# Designing a minibinder for a YtkA-like domain

How does a helix grip a surface where oily side chains lie among polar groups and exposed backbone? That is the problem posed by the strands and methionine-rich loops of this site on a YtkA-like domain-containing protein from Hydrogenothermaceae.

Target sequence: MKKLYFLMVFIAGFLAFSCTSKEGFKKELSEGDIKVVITSDQPPHVGINKWKLKIYQNGQTVTDAVVKINGYMPPMPGMPEMSFDYPVKKAGDYYQSDVNLSMGGTWQITITVEKGGKTHKLKFGFNL

The starting binder, an 89-residue helical miniprotein: MEREIMEIMMRIEMEYRRHARRMPRRQRRELRRMIRYMRRNYRQFRRTIRQLRRERGGRRRERLIRQIEEQMLQFMERFYARFQAVLRD

A model of the two together, with the target as the first chain:
Amino acid sequence: MKKLYFLMVFIAGFLAFSCTSKEGFKKELSEGDIKVVITSDQPPHVGINKWKLKIYQNGQTVTDAVVKINGYMPPMPGMPEMSFDYPVKKAGDYYQSDVNLSMGGTWQITITVEKGGKTHKLKFGFNL
Amino acid sequence: MEREIMEIMMRIEMEYRRHARRMPRRQRRELRRMIRYMRRNYRQFRRTIRQLRRERGGRRRERLIRQIEEQMLQFMERFYARFQAVLRD
């Protein structure tokens, strides 16, 4: 009994170490009765970001919406403002997108969800 | 499309060198900062493309590469317009 307990504690400690070596990312957004949950295996970073989007309406999974992602960089001294649209694909019960955050600076992300003749815009931002 | 991006970048660098001696110090410093930012963005673009090309290819990968090239070309064109505005200020 005690020998097995020591082995289980050692294995659990080793697995916890492995889990902490990889950072995830989760962002929840709400607008009206729409909720969008964005997940990735990495925080936002310069380069390609692989985002999964789960969409809910009144707690029910949404798979029949048109989903768009826009990334906006506001103008800075000597630097032009930029706006990029990222393709979004449906993948079963979620949506996914390869979001290329092409340069460091301020990013403003807009998720547009079109469902039932209504348009919902959900926004968040970060600095890279 | 990479050829077009490189040609714009090379033109910016050449225009800077041609006019650098005749510029006020403040303008020259601003343009140098802009060029450093442009170079950083280009290096990141090259890294991203290189990483994608190491993956086994398919239509999805090729479309993503083209999309990233289009984004970089859009940046270079807008950056060049801004560079010219600062150069002529």

All structures and binding changes here come from computer prediction, and none from experiment. Each round makes an edit to the running best binder.

## Round 1: Y37->N

Problem: What happens when Y37->N puts a small amide in place of a ring on helix 2?

Solution: Predicted binding is improved, and this becomes the running best. Tyrosine rests against target M79 and M103. Asparagine gives up M103 but keeps M79 and hydrogen-bonds to the target backbone at G78, while binder F75 gains contact with target P80. The new bond plausibly helps seat this loop.

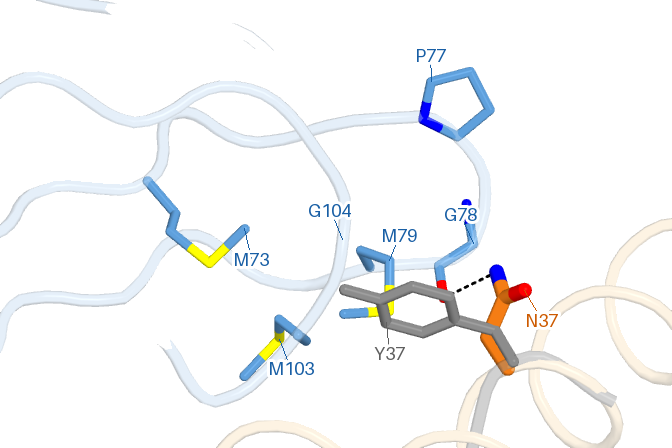
Y37->N near target G78, M79 and M103, with the old side chain gray, the new one orange and target residues blue. In every panel, a dashed line is a polar contact in that particular model; the text follows the consensus of the predictions, so the two can differ.

## Round 2: N37->P

Problem: How does proline fare at the same position, in N37->P?

Solution: Computed binding goes down. Proline still touches target M79, but the bond to G78 disappears, as does the one from binder Q74 to target S83. Proline cannot donate a hydrogen bond and may also distort the helix.

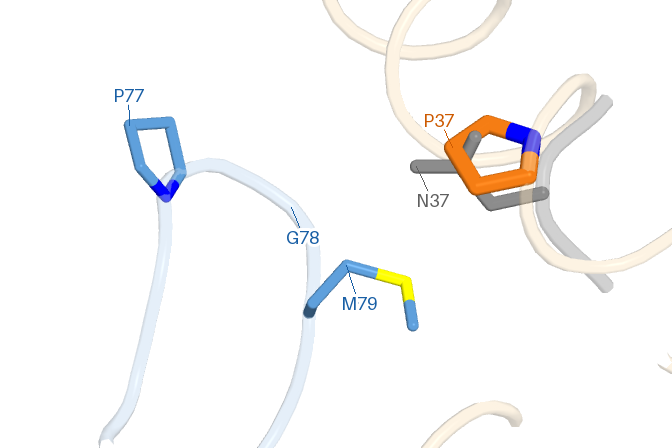
N37->P beside target P77, G78 and M79.

## Round 3: Q71->I

Problem: What follows when Q71->I makes a helix 3 position hydrophobic?

Solution: The calculation strongly disfavors it. Glutamine lies against target F84 and hydrogen-bonds to N100. With isoleucine the binder can no longer be placed reliably, which suggests that the amide helps fix its position.

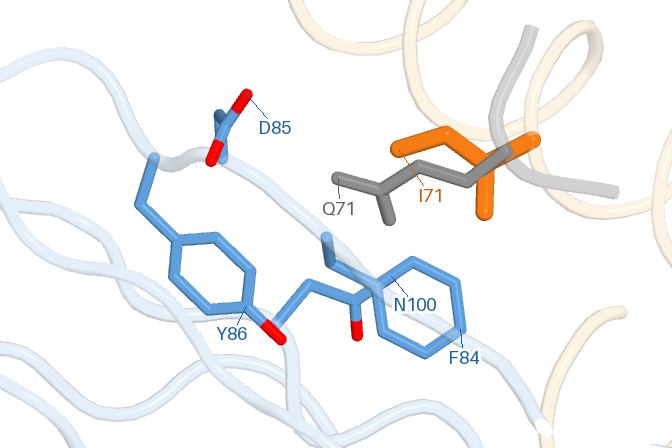
Q71->I near target F84, Y86 and N100.

## Round 4: I68->L

Problem: Does moving a methyl branch, with I68->L on helix 3, matter?

Solution: Predicted binding is greatly reduced. Isoleucine touches target I48 and N100, whereas leucine keeps only N100, and binder N37 loses its bond to target G78. These isomers are similarly oily, so shape is the likely cause.

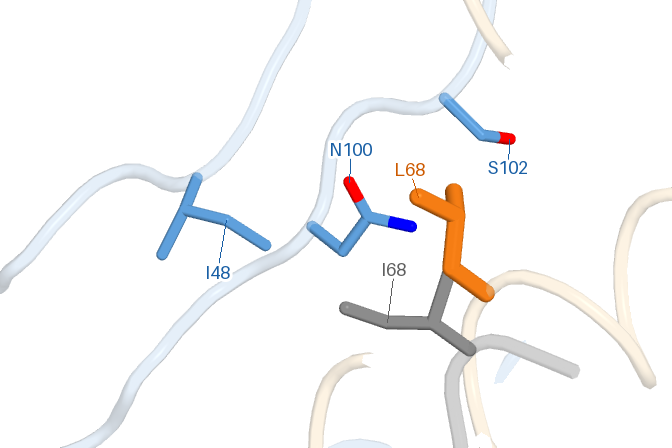
I68->L with target I48, N100 and S102.

## Round 5: N41->R

Problem: What does the long, charged side chain of N41->R do on helix 2?

Solution: The predicted effect is strongly negative. Either residue touches target M103, but with arginine, binder F75 loses target M103, binder F79 loses target P80, and binder N37 no longer bonds to target G78. Arginine may crowd its neighbors out of place.

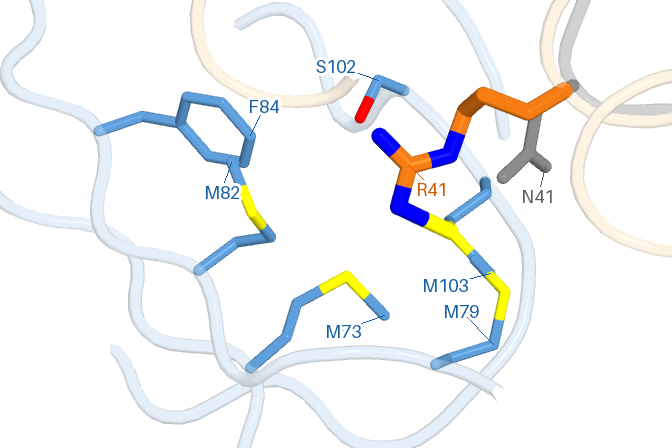
N41->R among target M79, M82 and M103.

## Round 6: I68->F

Problem: How is a larger, aromatic side chain received in I68->F?

Solution: Computed binding falls sharply. The ring keeps target N100 and reaches S102, but target I48 loses contact with both this position and binder T48. A new hydrogen bond from binder Q71 to target S102 does not compensate. As with leucine, the fit against I48 seems to suffer.

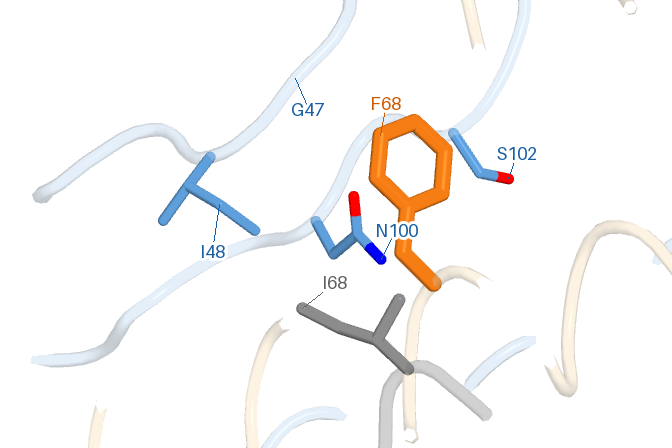
I68->F near target I48, N100 and S102.

## Round 7: F75->H

Problem: What comes of a smaller, more polar ring on helix 3, through F75->H?

Solution: Predicted binding is essentially unchanged, and F75 stays. Phenylalanine spans target M79, P80, M82 and M103, while histidine retains only M82. New contacts, from binder R33 to target G78 and binder F79 to target M79, may offset the loss.

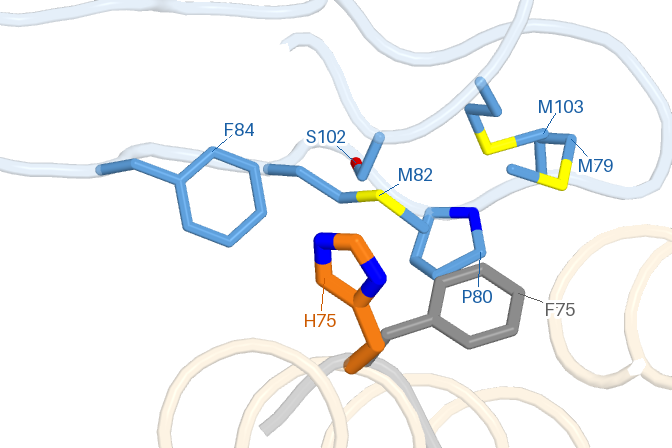
F75->H among target M79, P80, M82 and M103.

## Round 8: Q74->V

Problem: How does helix 3 respond to the short, branched side chain of Q74->V?

Solution: The edit is computed to be unfavorable. Glutamine touches target M82 and bonds to the backbone of S83. Valine makes no lasting contact, and binder F75 and R78 both lose target P80. It is probably too short to reach the strand.

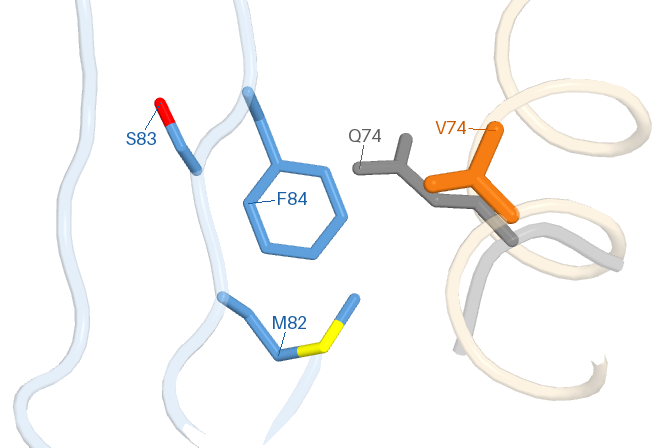
Q74->V opposite target M82, S83 and F84.

## Round 9: F79->I

Problem: What if F79->I trades a helix 3 ring for a smaller aliphatic group?

Solution: Computed binding goes up, so the running best now carries Y37->N + F79->I. Both side chains rest on target P80, and binder R33 gains contact with target G78. Isoleucine may let the loop settle more comfortably, though the contacts do not fully explain the gain.

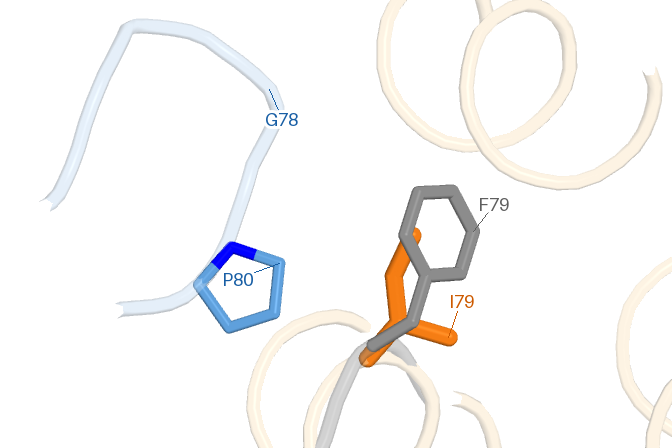
F79->I beside target G78 and P80.

## Round 10: Q74->M

Problem: What does Q74->M, keeping the length but removing the amide, produce?

Solution: The predicted effect is neutral, and Q74 remains. In the current running best, glutamine touches target M82 and F84. Methionine holds M82, and binder R78 gains a hydrogen bond to the backbone of target E81. Reach may matter more here than polarity.

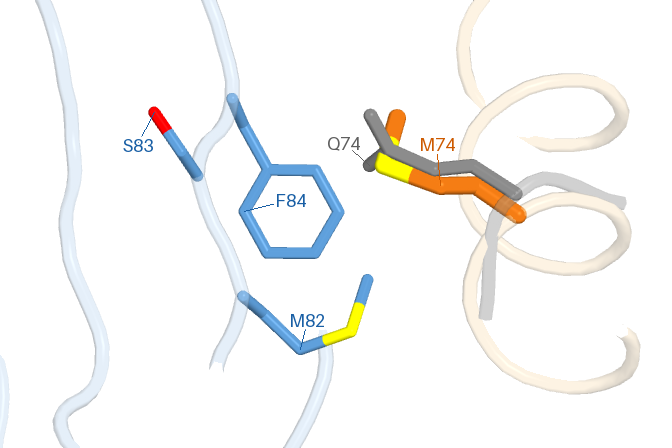
Q74->M alongside target M82, S83 and F84.

## Round 11: Q71->V

Problem: How does a compact hydrophobic residue serve in Q71->V?

Solution: Predicted binding drops steeply. As with isoleucine, no trustworthy placement of the binder emerges. Neither branched residue can reproduce glutamine's hydrogen bond to target N100, which strengthens the case for a polar anchor.

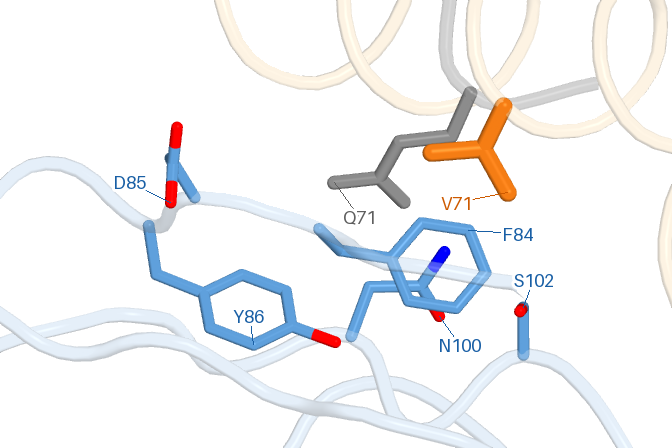
Q71->V near target F84, N100 and S102.

## Round 12: M6->R

Problem: What is the effect of adding a charge to helix 1 with M6->R?

Solution: Computed binding stays level, and the edit is not kept. Neither residue makes a persistent contact with the target, which probably explains the indifference.

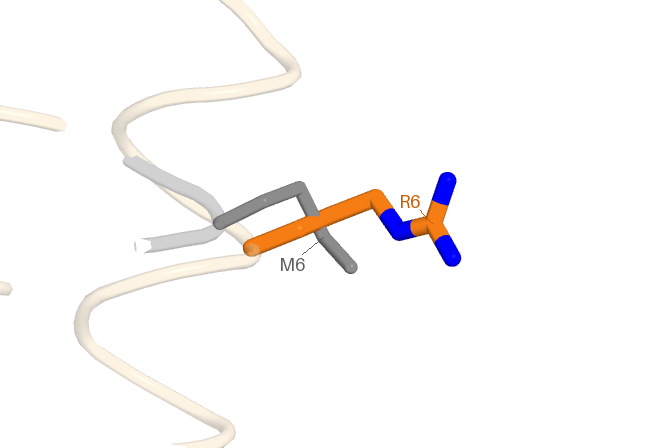
M6->R, with no target residue close enough to draw.

## Round 13: N41->A

Problem: What happens when N41->A trims this side chain to a methyl group?

Solution: The calculation has no clear preference, so N41 stays. Alanine loses the contact with target M103 at no evident cost. Taken with arginine, this suggests that the position tolerates shrinking far better than added bulk and charge.

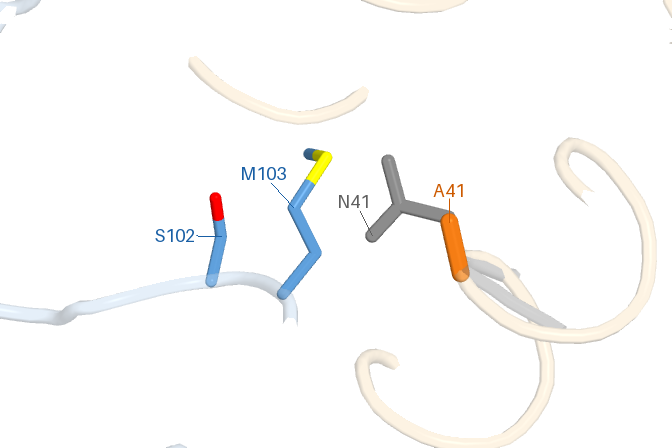
N41->A near target S102 and M103.

## Round 14: Q74->K

Problem: Does the positive charge of Q74->K make a difference?

Solution: Predicted binding is about the same, and the running best stands. Lysine loses target F84, keeps M82 and hydrogen-bonds to the backbone of S83. Long, flexible side chains appear interchangeable here.

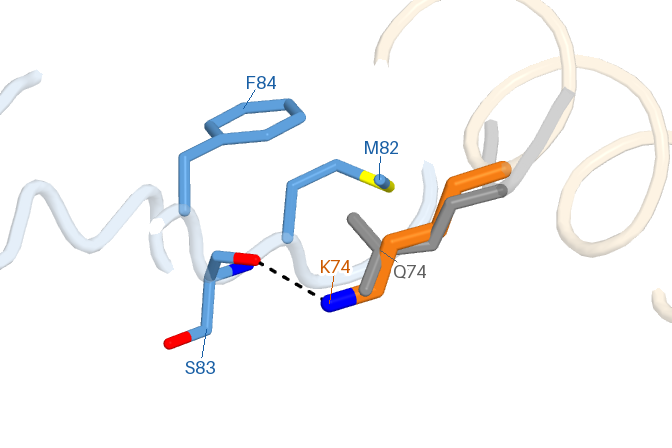
Q74->K with target M82, S83 and F84.

## Round 15: F75->Y

Problem: What does the added hydroxyl of F75->Y do?

Solution: Computed binding hardly moves, and F75 is retained. Tyrosine loses target M79 but still covers P80, M82 and M103, so its ring seems to do much the same job.

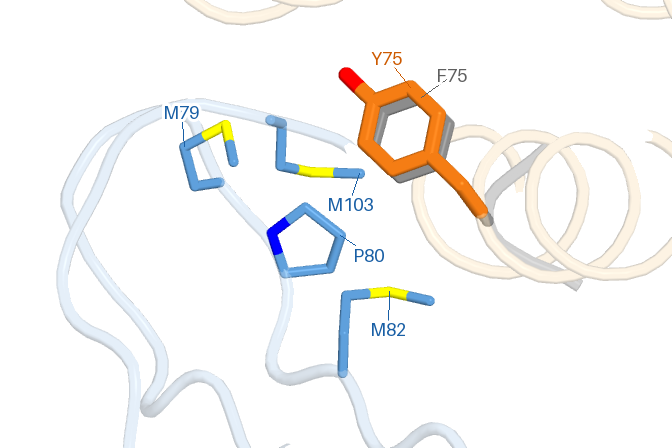
F75->Y beside target M79, P80, M82 and M103.

## Round 16: R60->K

Problem: How does exchanging positive residues on helix 3, with R60->K, turn out?

Solution: The predicted effect is negligible, and R60 stays. Arginine forms a salt bridge with target D98, whereas lysine sits near the like-charged target K89. That looks costly, so the contacts do not explain the result. Perhaps water screens these charges.

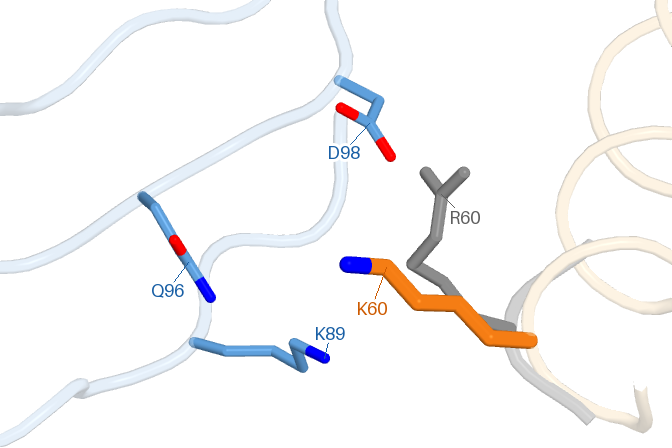
R60->K near target K89, Q96 and D98.

## Round 17: F75->L

Problem: What if F75->L keeps the oily character but removes the ring?

Solution: The edit is computed to be highly unfavorable. Leucine touches target M79 and M82 but misses P80 and M103, and binder Q74 loses target M82. Histidine also misses P80 and M103 without penalty, so the likelier requirement is a flat aromatic ring, a common partner for methionine.

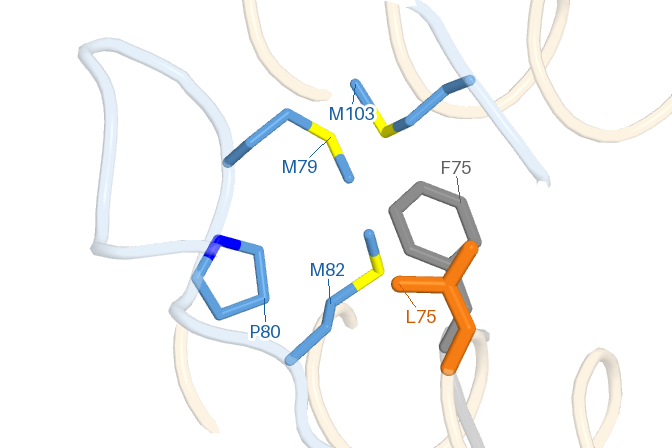
F75->L among target M79, P80, M82 and M103.

## What this target wants

The overall best design carries Y37->N + F79->I, and its predicted binding is greatly improved over the start, with a confidently modelled interface.

Final sequence: MEREIMEIMMRIEMEYRRHARRMPRRQRRELRRMIRNMRRNYRQFRRTIRQLRRERGGRRRERLIRQIEEQMLQFMERIYARFQAVLRD

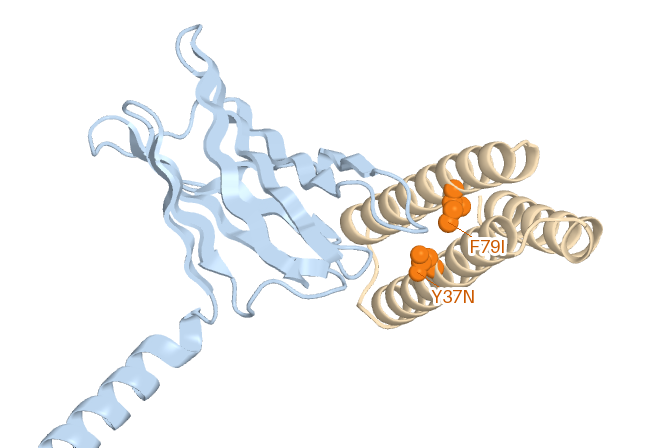
The final complex, with the target pale blue, the binder pale orange and the side chains from Y37->N + F79->I as orange spheres.

The predictions favor an interface carried by binder helix 3: glutamine at 71 to bond with target N100, isoleucine at 68 to fit against target I48, and an aromatic ring at 75 among the target's methionines. Along the target loop from G78 to P80, they prefer a backbone-bonding asparagine at binder position 37 and isoleucine at 79 to the original rings.

Binder position 74 appears to need length more than any particular polarity, while 41 accepts alanine and 60 accepts lysine. The calculations argue against proline at 37, arginine at 41, valine at 74 and branched hydrophobic residues at 71. They also warn against treating oily side chains as equivalent, since leucine at 68 or 75, or phenylalanine at 68, sharply lowers predicted binding.